# Side-chain replacements in a nanobody against a GYD domain-containing protein

The target was a GYD domain-containing protein from a Candidatus Lokiarchaeota archaeon.

Target sequence: MAYVVCMGSFPSHVGREVGKTFLKLEKLPDFVKTEHVFNTAAGDYIFFSIYKIEDESKYFEGLKAITKRYSGYMDIAGYKYTLYPVLEAKDALSMIGLG

Starting nanobody, numbered sequentially rather than by an antibody scheme: QVQLQESGGGLEQAGDSLRLSCAASGLTFYNYMVGWFRQAPGKEREFVAYILSSIGFTYYTNSVKGRFTISRDNAKNTVYLQMNSLKPEDTAVYYCARSADAPRPEDPSYYDYWGQGTQVTVSS

This is the structural model for those sequences.
Amino acid sequence: MAYVVCMGSFPSHVGREVGKTFLKLEKLPDFVKTEHVFNTAAGDYIFFSIYKIEDESKYFEGLKAITKRYSGYMDIAGYKYTLYPVLEAKDALSMIGLG
Amino acid sequence: QVQLQESGGGLEQAGDSLRLSCAASGLTFYNYMVGWFRQAPGKEREFVAYILSSIGFTYYTNSVKGRFTISRDNAKNTVYLQMNSLKPEDTAVYYCARSADAPRPEDPSYYDYWGQGTQVTVSS
């Protein structure tokens, strides 16, 4: 399993535009699952989305599909996102000899 | 036990109003997408309305725009469908459903959890 986290934000006044853009997104490939979506309102809307790429051999294909999903928001002023490749803590600790 | 339970259905006359509720146990509606669907006798299940919980964005099928309103109460873990100006064509079993990611809200295959349904009957 491989995970990609998206963290981002947008001004609350563009929320309707964000919602309309969401309705135009392409379906993710079957091997990419949206595991969790979290958000909070703290002036802006702040969001965290966790994606699972169920086939590690297709990691780059999965990453491209996730990235393309966010390109649909490029014209929305103030929309920001960052994709993070992440490891589960167990695996990260293993890499440095603590696991 | 994960359960969605609709309530508030009944027999109404054309022009009346009715409010449906969908309560969840064992799961949360917060940060999720919730949809209402309906199925009339002899027809396929059709999309009615949904709410994108992260931003409060709502979307309705054309036949209910201006008459129906979807809303939520996060403290009660409940989603509502206020149905005004009811028509005989609104007669159906109404279902609520939840999804983490439904960019095609009218496609029922995106929804992971479904309620049992509540009957709404509108006589002319």

All structures and binding effects here were computed, not measured, and may be mistaken.

## Design 1: Ser54 to Phe and Pro108 to Glu

The starting binder could not be placed reliably, so Ser54 in CDR2 and Pro108 in CDR3 had no assignable contacts. Together, these replacements amounted to a predicted upgrade to binding, and the design became the parent sequence, the basis for further changes and comparisons.

Phe54 lay against the target's strand residues Asn39, Thr40 and Tyr45, while Glu108 found no steady partner. The ring plausibly supplied an anchor, though this design could not separate their effects.

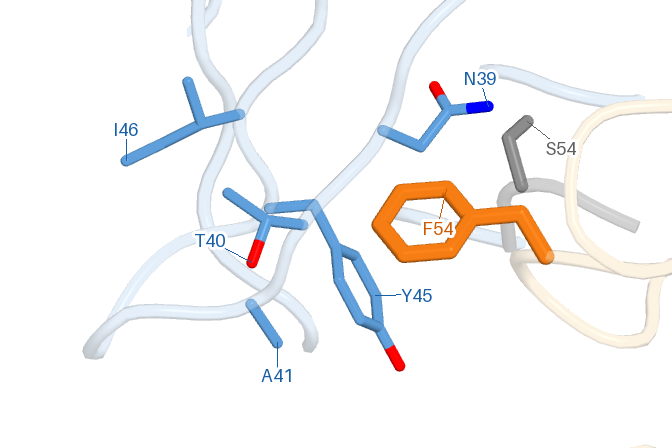
Ser54 to Phe, with the old side chain gray, the new one orange, and target residues including Asn39, Thr40 and Tyr45 blue. These views use one predicted model apiece and draw its polar contacts as dashes; some don't hold up in repeat predictions, and the text doesn't count them.

## Design 2: Leu52 to Ile and Ala102 to Met

Leu52 in CDR2 rested on Phe22 in a target helix, which Ala102 in CDR3 only grazed. Compared with the parent sequence, the predicted outcome was a loss, and the pair was dropped.

The binder no longer had a dependable placement. Methionine may have crowded target Phe22, but either replacement could have been responsible.

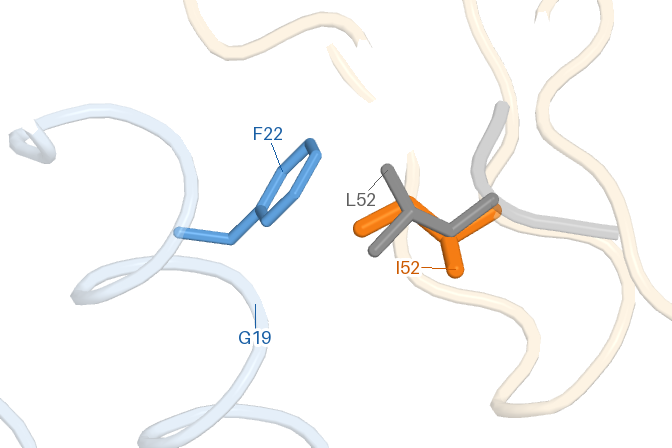
Leu52 to Ile beside target Gly19 and Phe22.

## Design 3: Phe57 to Val

Phe57 in CDR2 stretched along the target helix over Arg16, Gly19, Lys20 and Leu23. Swapping in valine left a weaker predicted binder, so Phe57 stayed.

Valine reached only target Arg16 and Gly19. Although binder Leu52 picked up target Gly19, binder Arg104 lost its hydrogen bond to the target's Leu23 backbone. Spanning successive helical turns probably required the larger side chain.

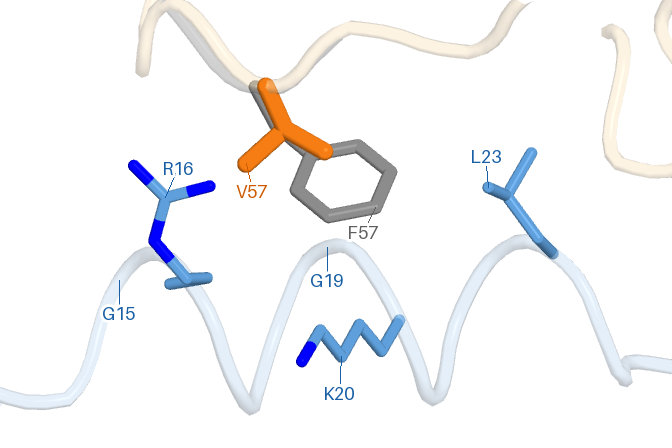
Phe57 to Val beside target Arg16, Gly19, Lys20 and Leu23.

## Design 4: Tyr30 to Gln

Tyr30 in CDR1 leaned on target Asn39. Introducing glutamine brought no real shift in predicted binding, and the parent sequence stood.

Gln30 made no lasting contact, but binder Asn31 settled against target Asn39, and binder Ala100 against target Thr34, perhaps compensating for the missing ring.

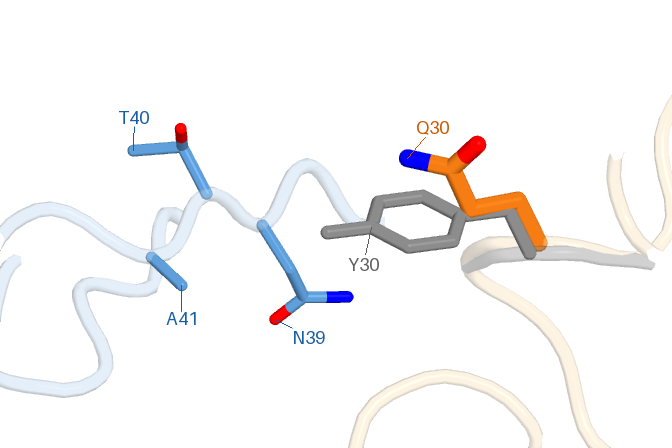
Tyr30 to Gln near target Asn39, Thr40 and Ala41.

## Design 5: Phe54 to Trp

Binder Phe54 covered target Asn39, Thr40 and Tyr45. The tryptophan variant's predicted engagement remained about steady, and Phe54 was retained.

Trp54 kept those partners, added target Phe10, Ile46 and Phe47, and hydrogen-bonded to the Thr40 backbone. The contacts did not explain why this wider footprint brought no benefit.

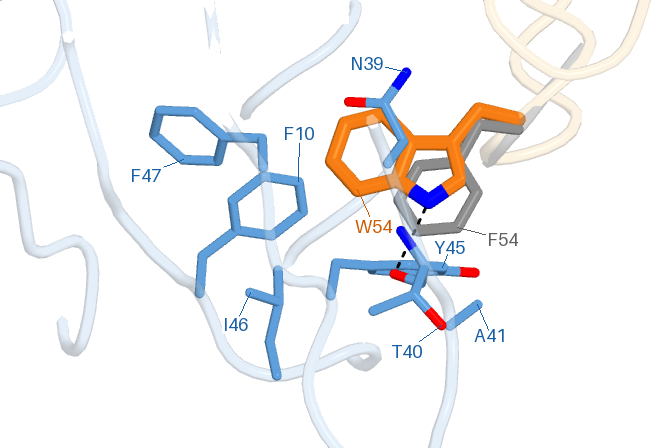
Phe54 to Trp among target Phe10, Asn39, Thr40, Tyr45, Ile46 and Phe47.

## Design 6: Asp101 to Tyr

Asp101 in CDR3 touched and hydrogen-bonded to target Thr34 and formed a salt bridge with target Arg69. Tyrosine made for a far worse predicted binder and was discarded.

No reliable pose remained. A bulky, neutral ring probably fitted poorly where a compact carboxylate had paired with a positive charge.

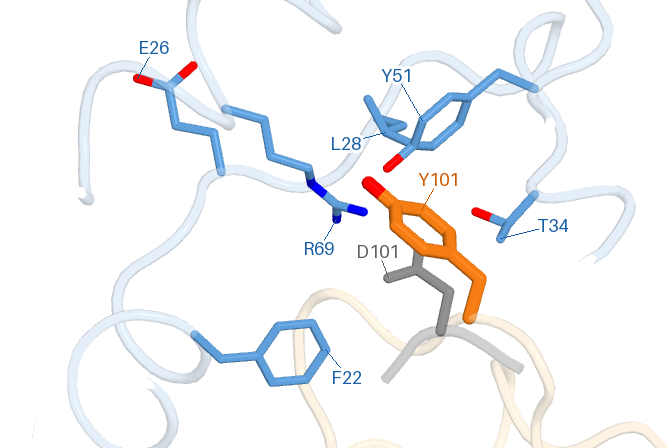
Asp101 to Tyr, laid onto the parent sequence's pose, near target Thr34 and Arg69.

## Design 7: Ile55 to Tyr and Pro103 to Lys

Ile55 in CDR2 nestled against target Phe10, Gly15 and Tyr45, while Pro103 in CDR3 met target Phe22. The pair was a large predicted downgrade to binding and was not kept.

The complex could no longer be modelled with confidence. Tyrosine may have been too bulky, or losing proline's rigid ring may have loosened CDR3.

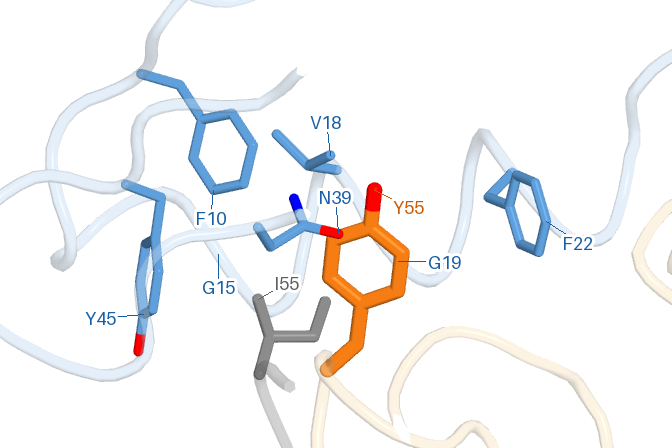
Ile55 to Tyr near target Phe10, Gly15 and Tyr45.

## Design 8: Ala100 to Leu

Ala100 in CDR3 only brushed the target's strand residues Thr34 and Val37. Relative to the parent sequence, the computed binding outcome was a gain, and Leu100 was carried forward.

Leucine made fuller contact with target Thr34. Its longer nonpolar side chain likely filled space that alanine's methyl group had left open.

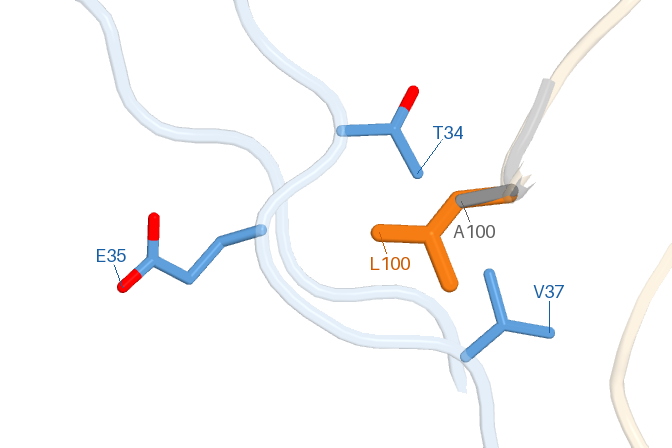
Ala100 to Leu beside target Thr34, Glu35 and Val37.

## Design 9: Phe54 to Ser

Binder Phe54 still lay across target Asn39, Thr40 and Tyr45. Putting serine back left the nanobody a weaker predicted binder, so phenylalanine remained.

Ser54 touched only target Asn39. Because binder Glu108 was unchanged, this reversal isolated the ring's contribution, which probably came from covering target Thr40 and Tyr45.

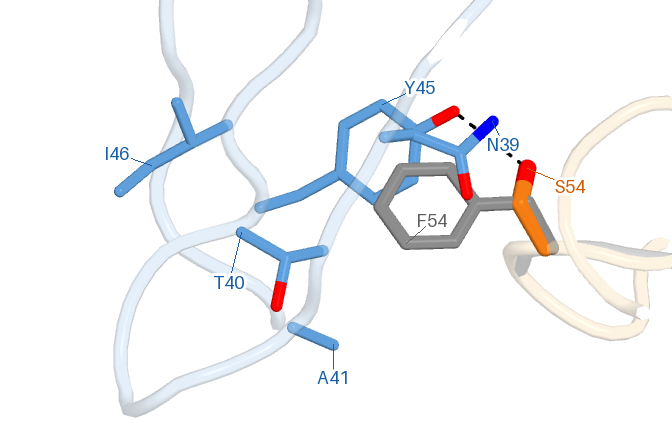
Phe54 to Ser beside target Asn39, Thr40 and Tyr45.

## Design 10: Tyr110 to Gln

Tyr110 in CDR3 sat against Lys27 in a target loop. Introducing glutamine gave an improvement in predicted binding, and Gln110 joined the parent sequence.

Gln110 still met target Lys27, as binder Pro103 now did too. Binder Asn31 and Leu100 gained packing with target Val37, while binder Asp101 lost its hydrogen bond to target Thr34. The slimmer side chain may have let the surrounding interface settle more closely.

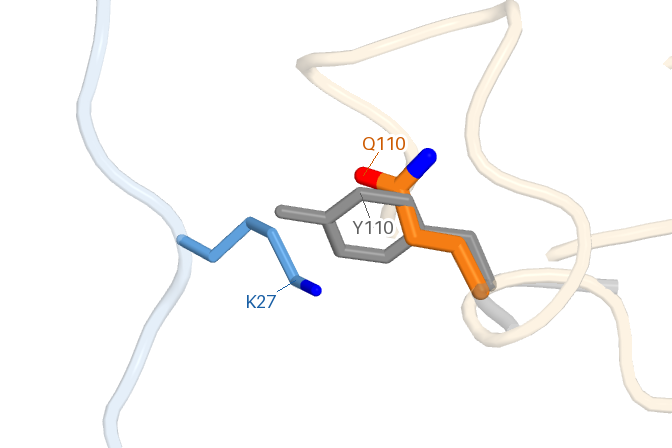
Tyr110 to Gln next to target Lys27.

## Design 11: Met33 to Gln and Ile55 to Tyr

Met33 in CDR1 contacted target Phe22, and binder Ile55 adjoined target Phe10, Gly15 and Tyr45. This variant's engagement was predicted to fade, and neither replacement was kept.

Gln33 held on to target Phe22, but Tyr55 lost target Tyr45. Despite gains by binder Leu52, Asp101 and Asp107, target Asn39 lost its packing with binder Tyr30 and Phe54 and its backbone hydrogen bond with binder Asn31. Tyrosine's bulk may have pushed the binder off that strand.

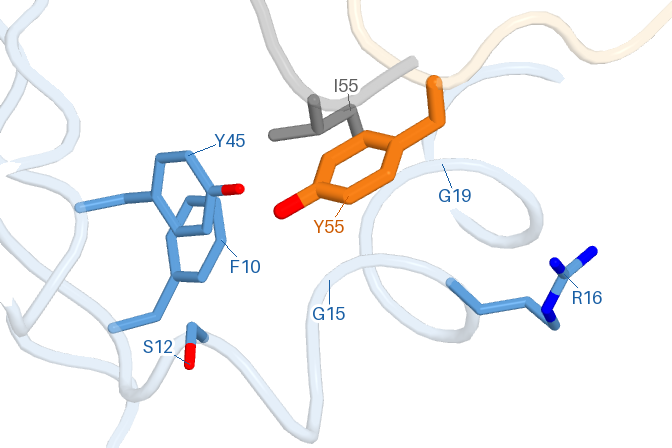
Ile55 to Tyr among target Phe10, Gly15, Gly19 and Tyr45.

## Design 12: Leu52 to Ile

Binder Leu52 rested on target Phe22. On its own, isoleucine made for a better predicted binder and entered the parent sequence.

Ile52 touched the same ring, so the contacts did not explain the gain, though branching nearer the backbone may have improved the fit. This cast suspicion on Met102 in design 2, with the caveat that the parent sequence had since changed.

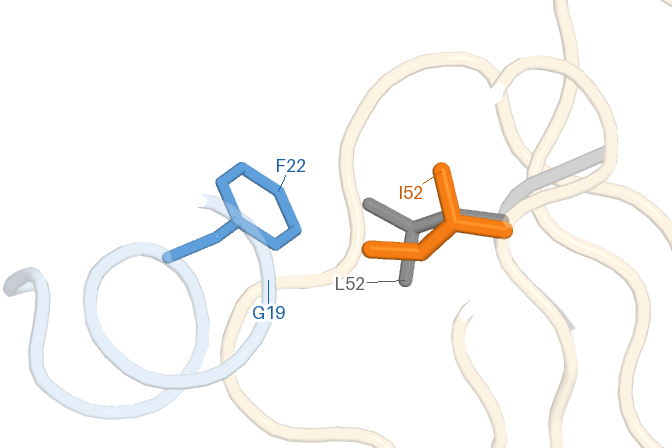
Leu52 to Ile facing target Gly19 and Phe22.

## Design 13: Met33 to Gln

Binder Met33 also bordered target Phe22. Glutamine alone counted as a neutral replacement for predicted binding and was not adopted.

Gln33 preserved the contact, suggesting that similar length mattered more than polarity here. That made Tyr55 the likelier cause of the loss in design 11.

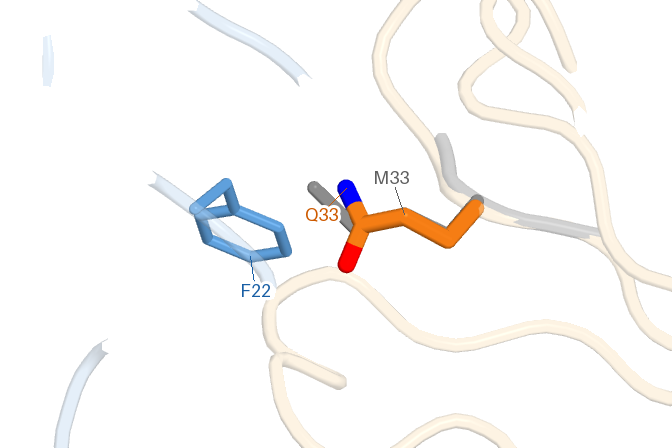
Met33 to Gln next to target Phe22.

## Design 14: Ser109 to Gly

Ser109 in CDR3 scarcely reached target Lys27. Against the parent sequence, the predicted outcome for glycine was a wash, and serine stayed.

Gly109 had no persistent target contact, so the glancing touch had probably contributed little.

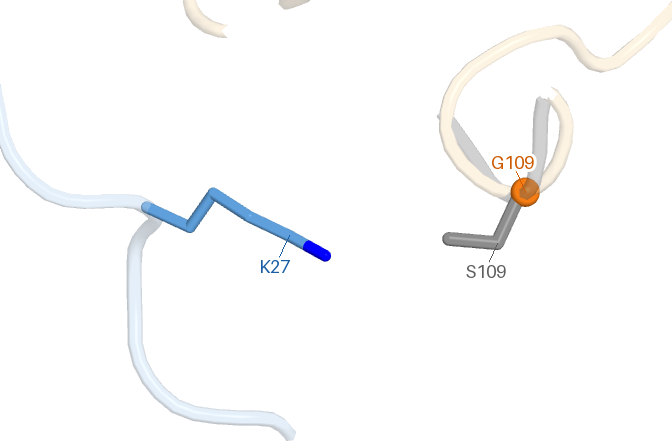
Ser109 to Gly near target Lys27.

## Design 15: Pro103 to Phe

Binder Pro103 was tucked against target Phe22, Leu25 and Lys27, where helix gave way to loop. Swapping in phenylalanine left a much weaker predicted binder, so proline was retained.

Phe103 added target Glu26, but the salt bridges from binder Asp101 to target Arg69 and from binder Asp107 to target Lys27 disappeared. Binder Gln110 also parted from that lysine. The larger, less constrained residue probably reshaped CDR3 at its neighbors' expense.

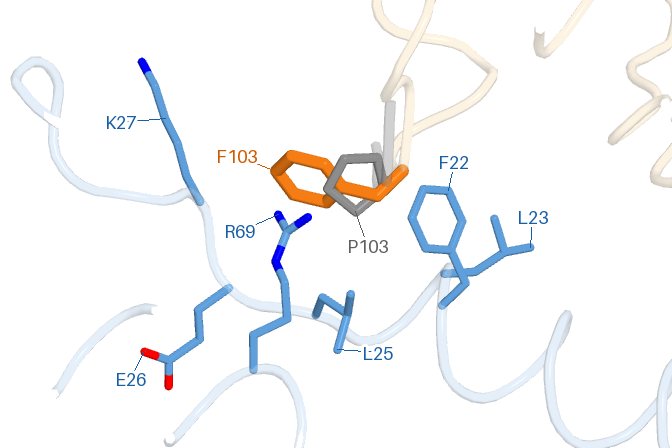
Pro103 to Phe among target Phe22, Leu25, Glu26, Lys27 and Arg69.

## Design 16: Tyr30 to Trp

Binder Tyr30 lay against target Asn39. Introducing tryptophan produced no appreciable shift in modelled binding, and the parent sequence stood.

Trp30 touched target Asn39 and Thr40 and hydrogen-bonded to the Asn39 backbone. Since glutamine had also been neutral, this position seemed to contribute little either way.

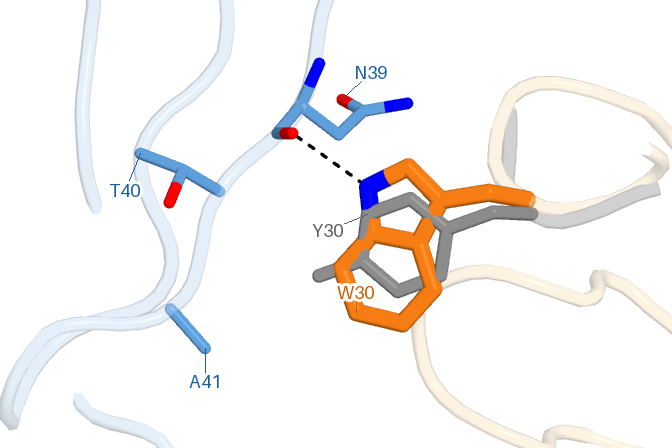
Tyr30 to Trp near target Asn39, Thr40 and Ala41.

## Design 17: Ser109 to Tyr

Binder Ser109 had only its faint contact with target Lys27. The tyrosine variant's engagement was expected to hold roughly steady, and it was not carried forward.

Like glycine, Tyr109 found no stable partner on the target, consistent with a position at the interface's margin.

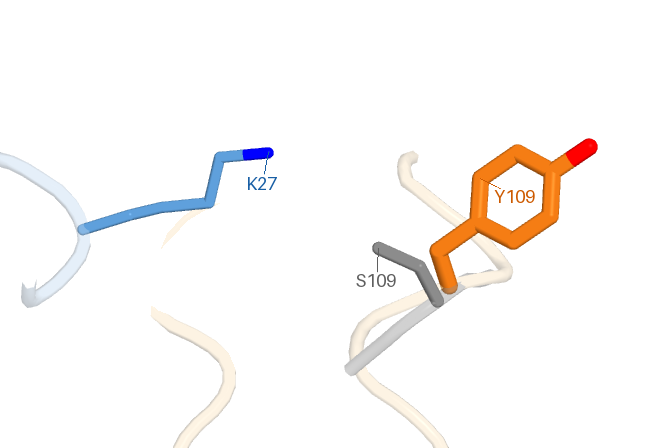
Ser109 to Tyr near target Lys27.

## Design 18: Ile55 to Asp and Leu100 to Phe

Binder Ile55 contacted target Phe10 and Tyr45, while binder Leu100 covered target Thr34, His36 and Val37. These replacements made for a far worse predicted binder and were dropped.

Asp55 kept only target Tyr45, Phe100 added target Glu35, and binder Pro103 lost target Leu25. Placing a charge against aromatic rings was plausibly costly, though the bulk of Phe100 could also have contributed.

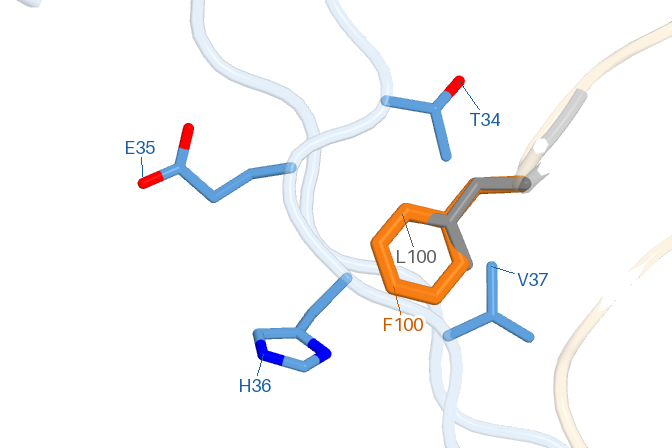
Leu100 to Phe beside target Thr34, Glu35, His36 and Val37.

## The resulting nanobody

Design 12 was the best overall, with far better predicted binding than the start and a confidently modelled interface. It carried Leu52 to Ile, Ser54 to Phe, Ala100 to Leu, Pro108 to Glu and Tyr110 to Gln.

Final sequence: QVQLQESGGGLEQAGDSLRLSCAASGLTFYNYMVGWFRQAPGKEREFVAYIISFIGFTYYTNSVKGRFTISRDNAKNTVYLQMNSLKPEDTAVYYCARSLDAPRPEDESQYDYWGQGTQVTVSS

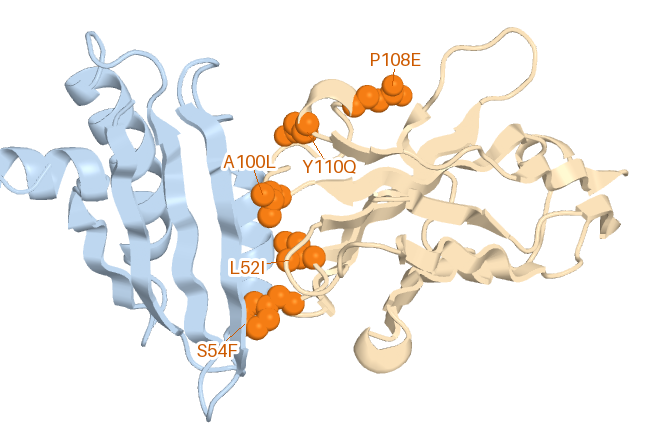
The whole final complex, with the target pale blue, the binder pale orange, and side chains that differ from the start as orange spheres.

## What this target wants from a binder

The predictions favored well-fitted hydrophobic side chains in CDR2. Against the target helix, that meant binder Ile52 on target Phe22 and the broad ring of binder Phe57 reaching from target Arg16 to Leu23. Against the strands, it meant an aromatic residue at binder position 54 and, on evidence from paired replacements only, isoleucine at 55. In CDR1, Asn31 hydrogen-bonded to the target's Val37 and Asn39 backbone, though it was never varied.

In CDR3, the predictions favored Leu100 over the target strand, compact Pro103 beside the target loop, and glutamine over tyrosine at 110. They also favored preserving the salt bridges from binder Asp101 and Asp107 to target Arg69 and Lys27, respectively. Binder positions 30, 33 and 109 tolerated the single replacements tried, and the value of Glu108 remained unresolved.

The changes they disfavored in the binder were small side chains at 54 or 57, aromatic rings at 101 or 103, and probably extra bulk or negative charge at 55. Touching more of the target did not by itself improve predicted binding, especially when neighboring residues lost their partners.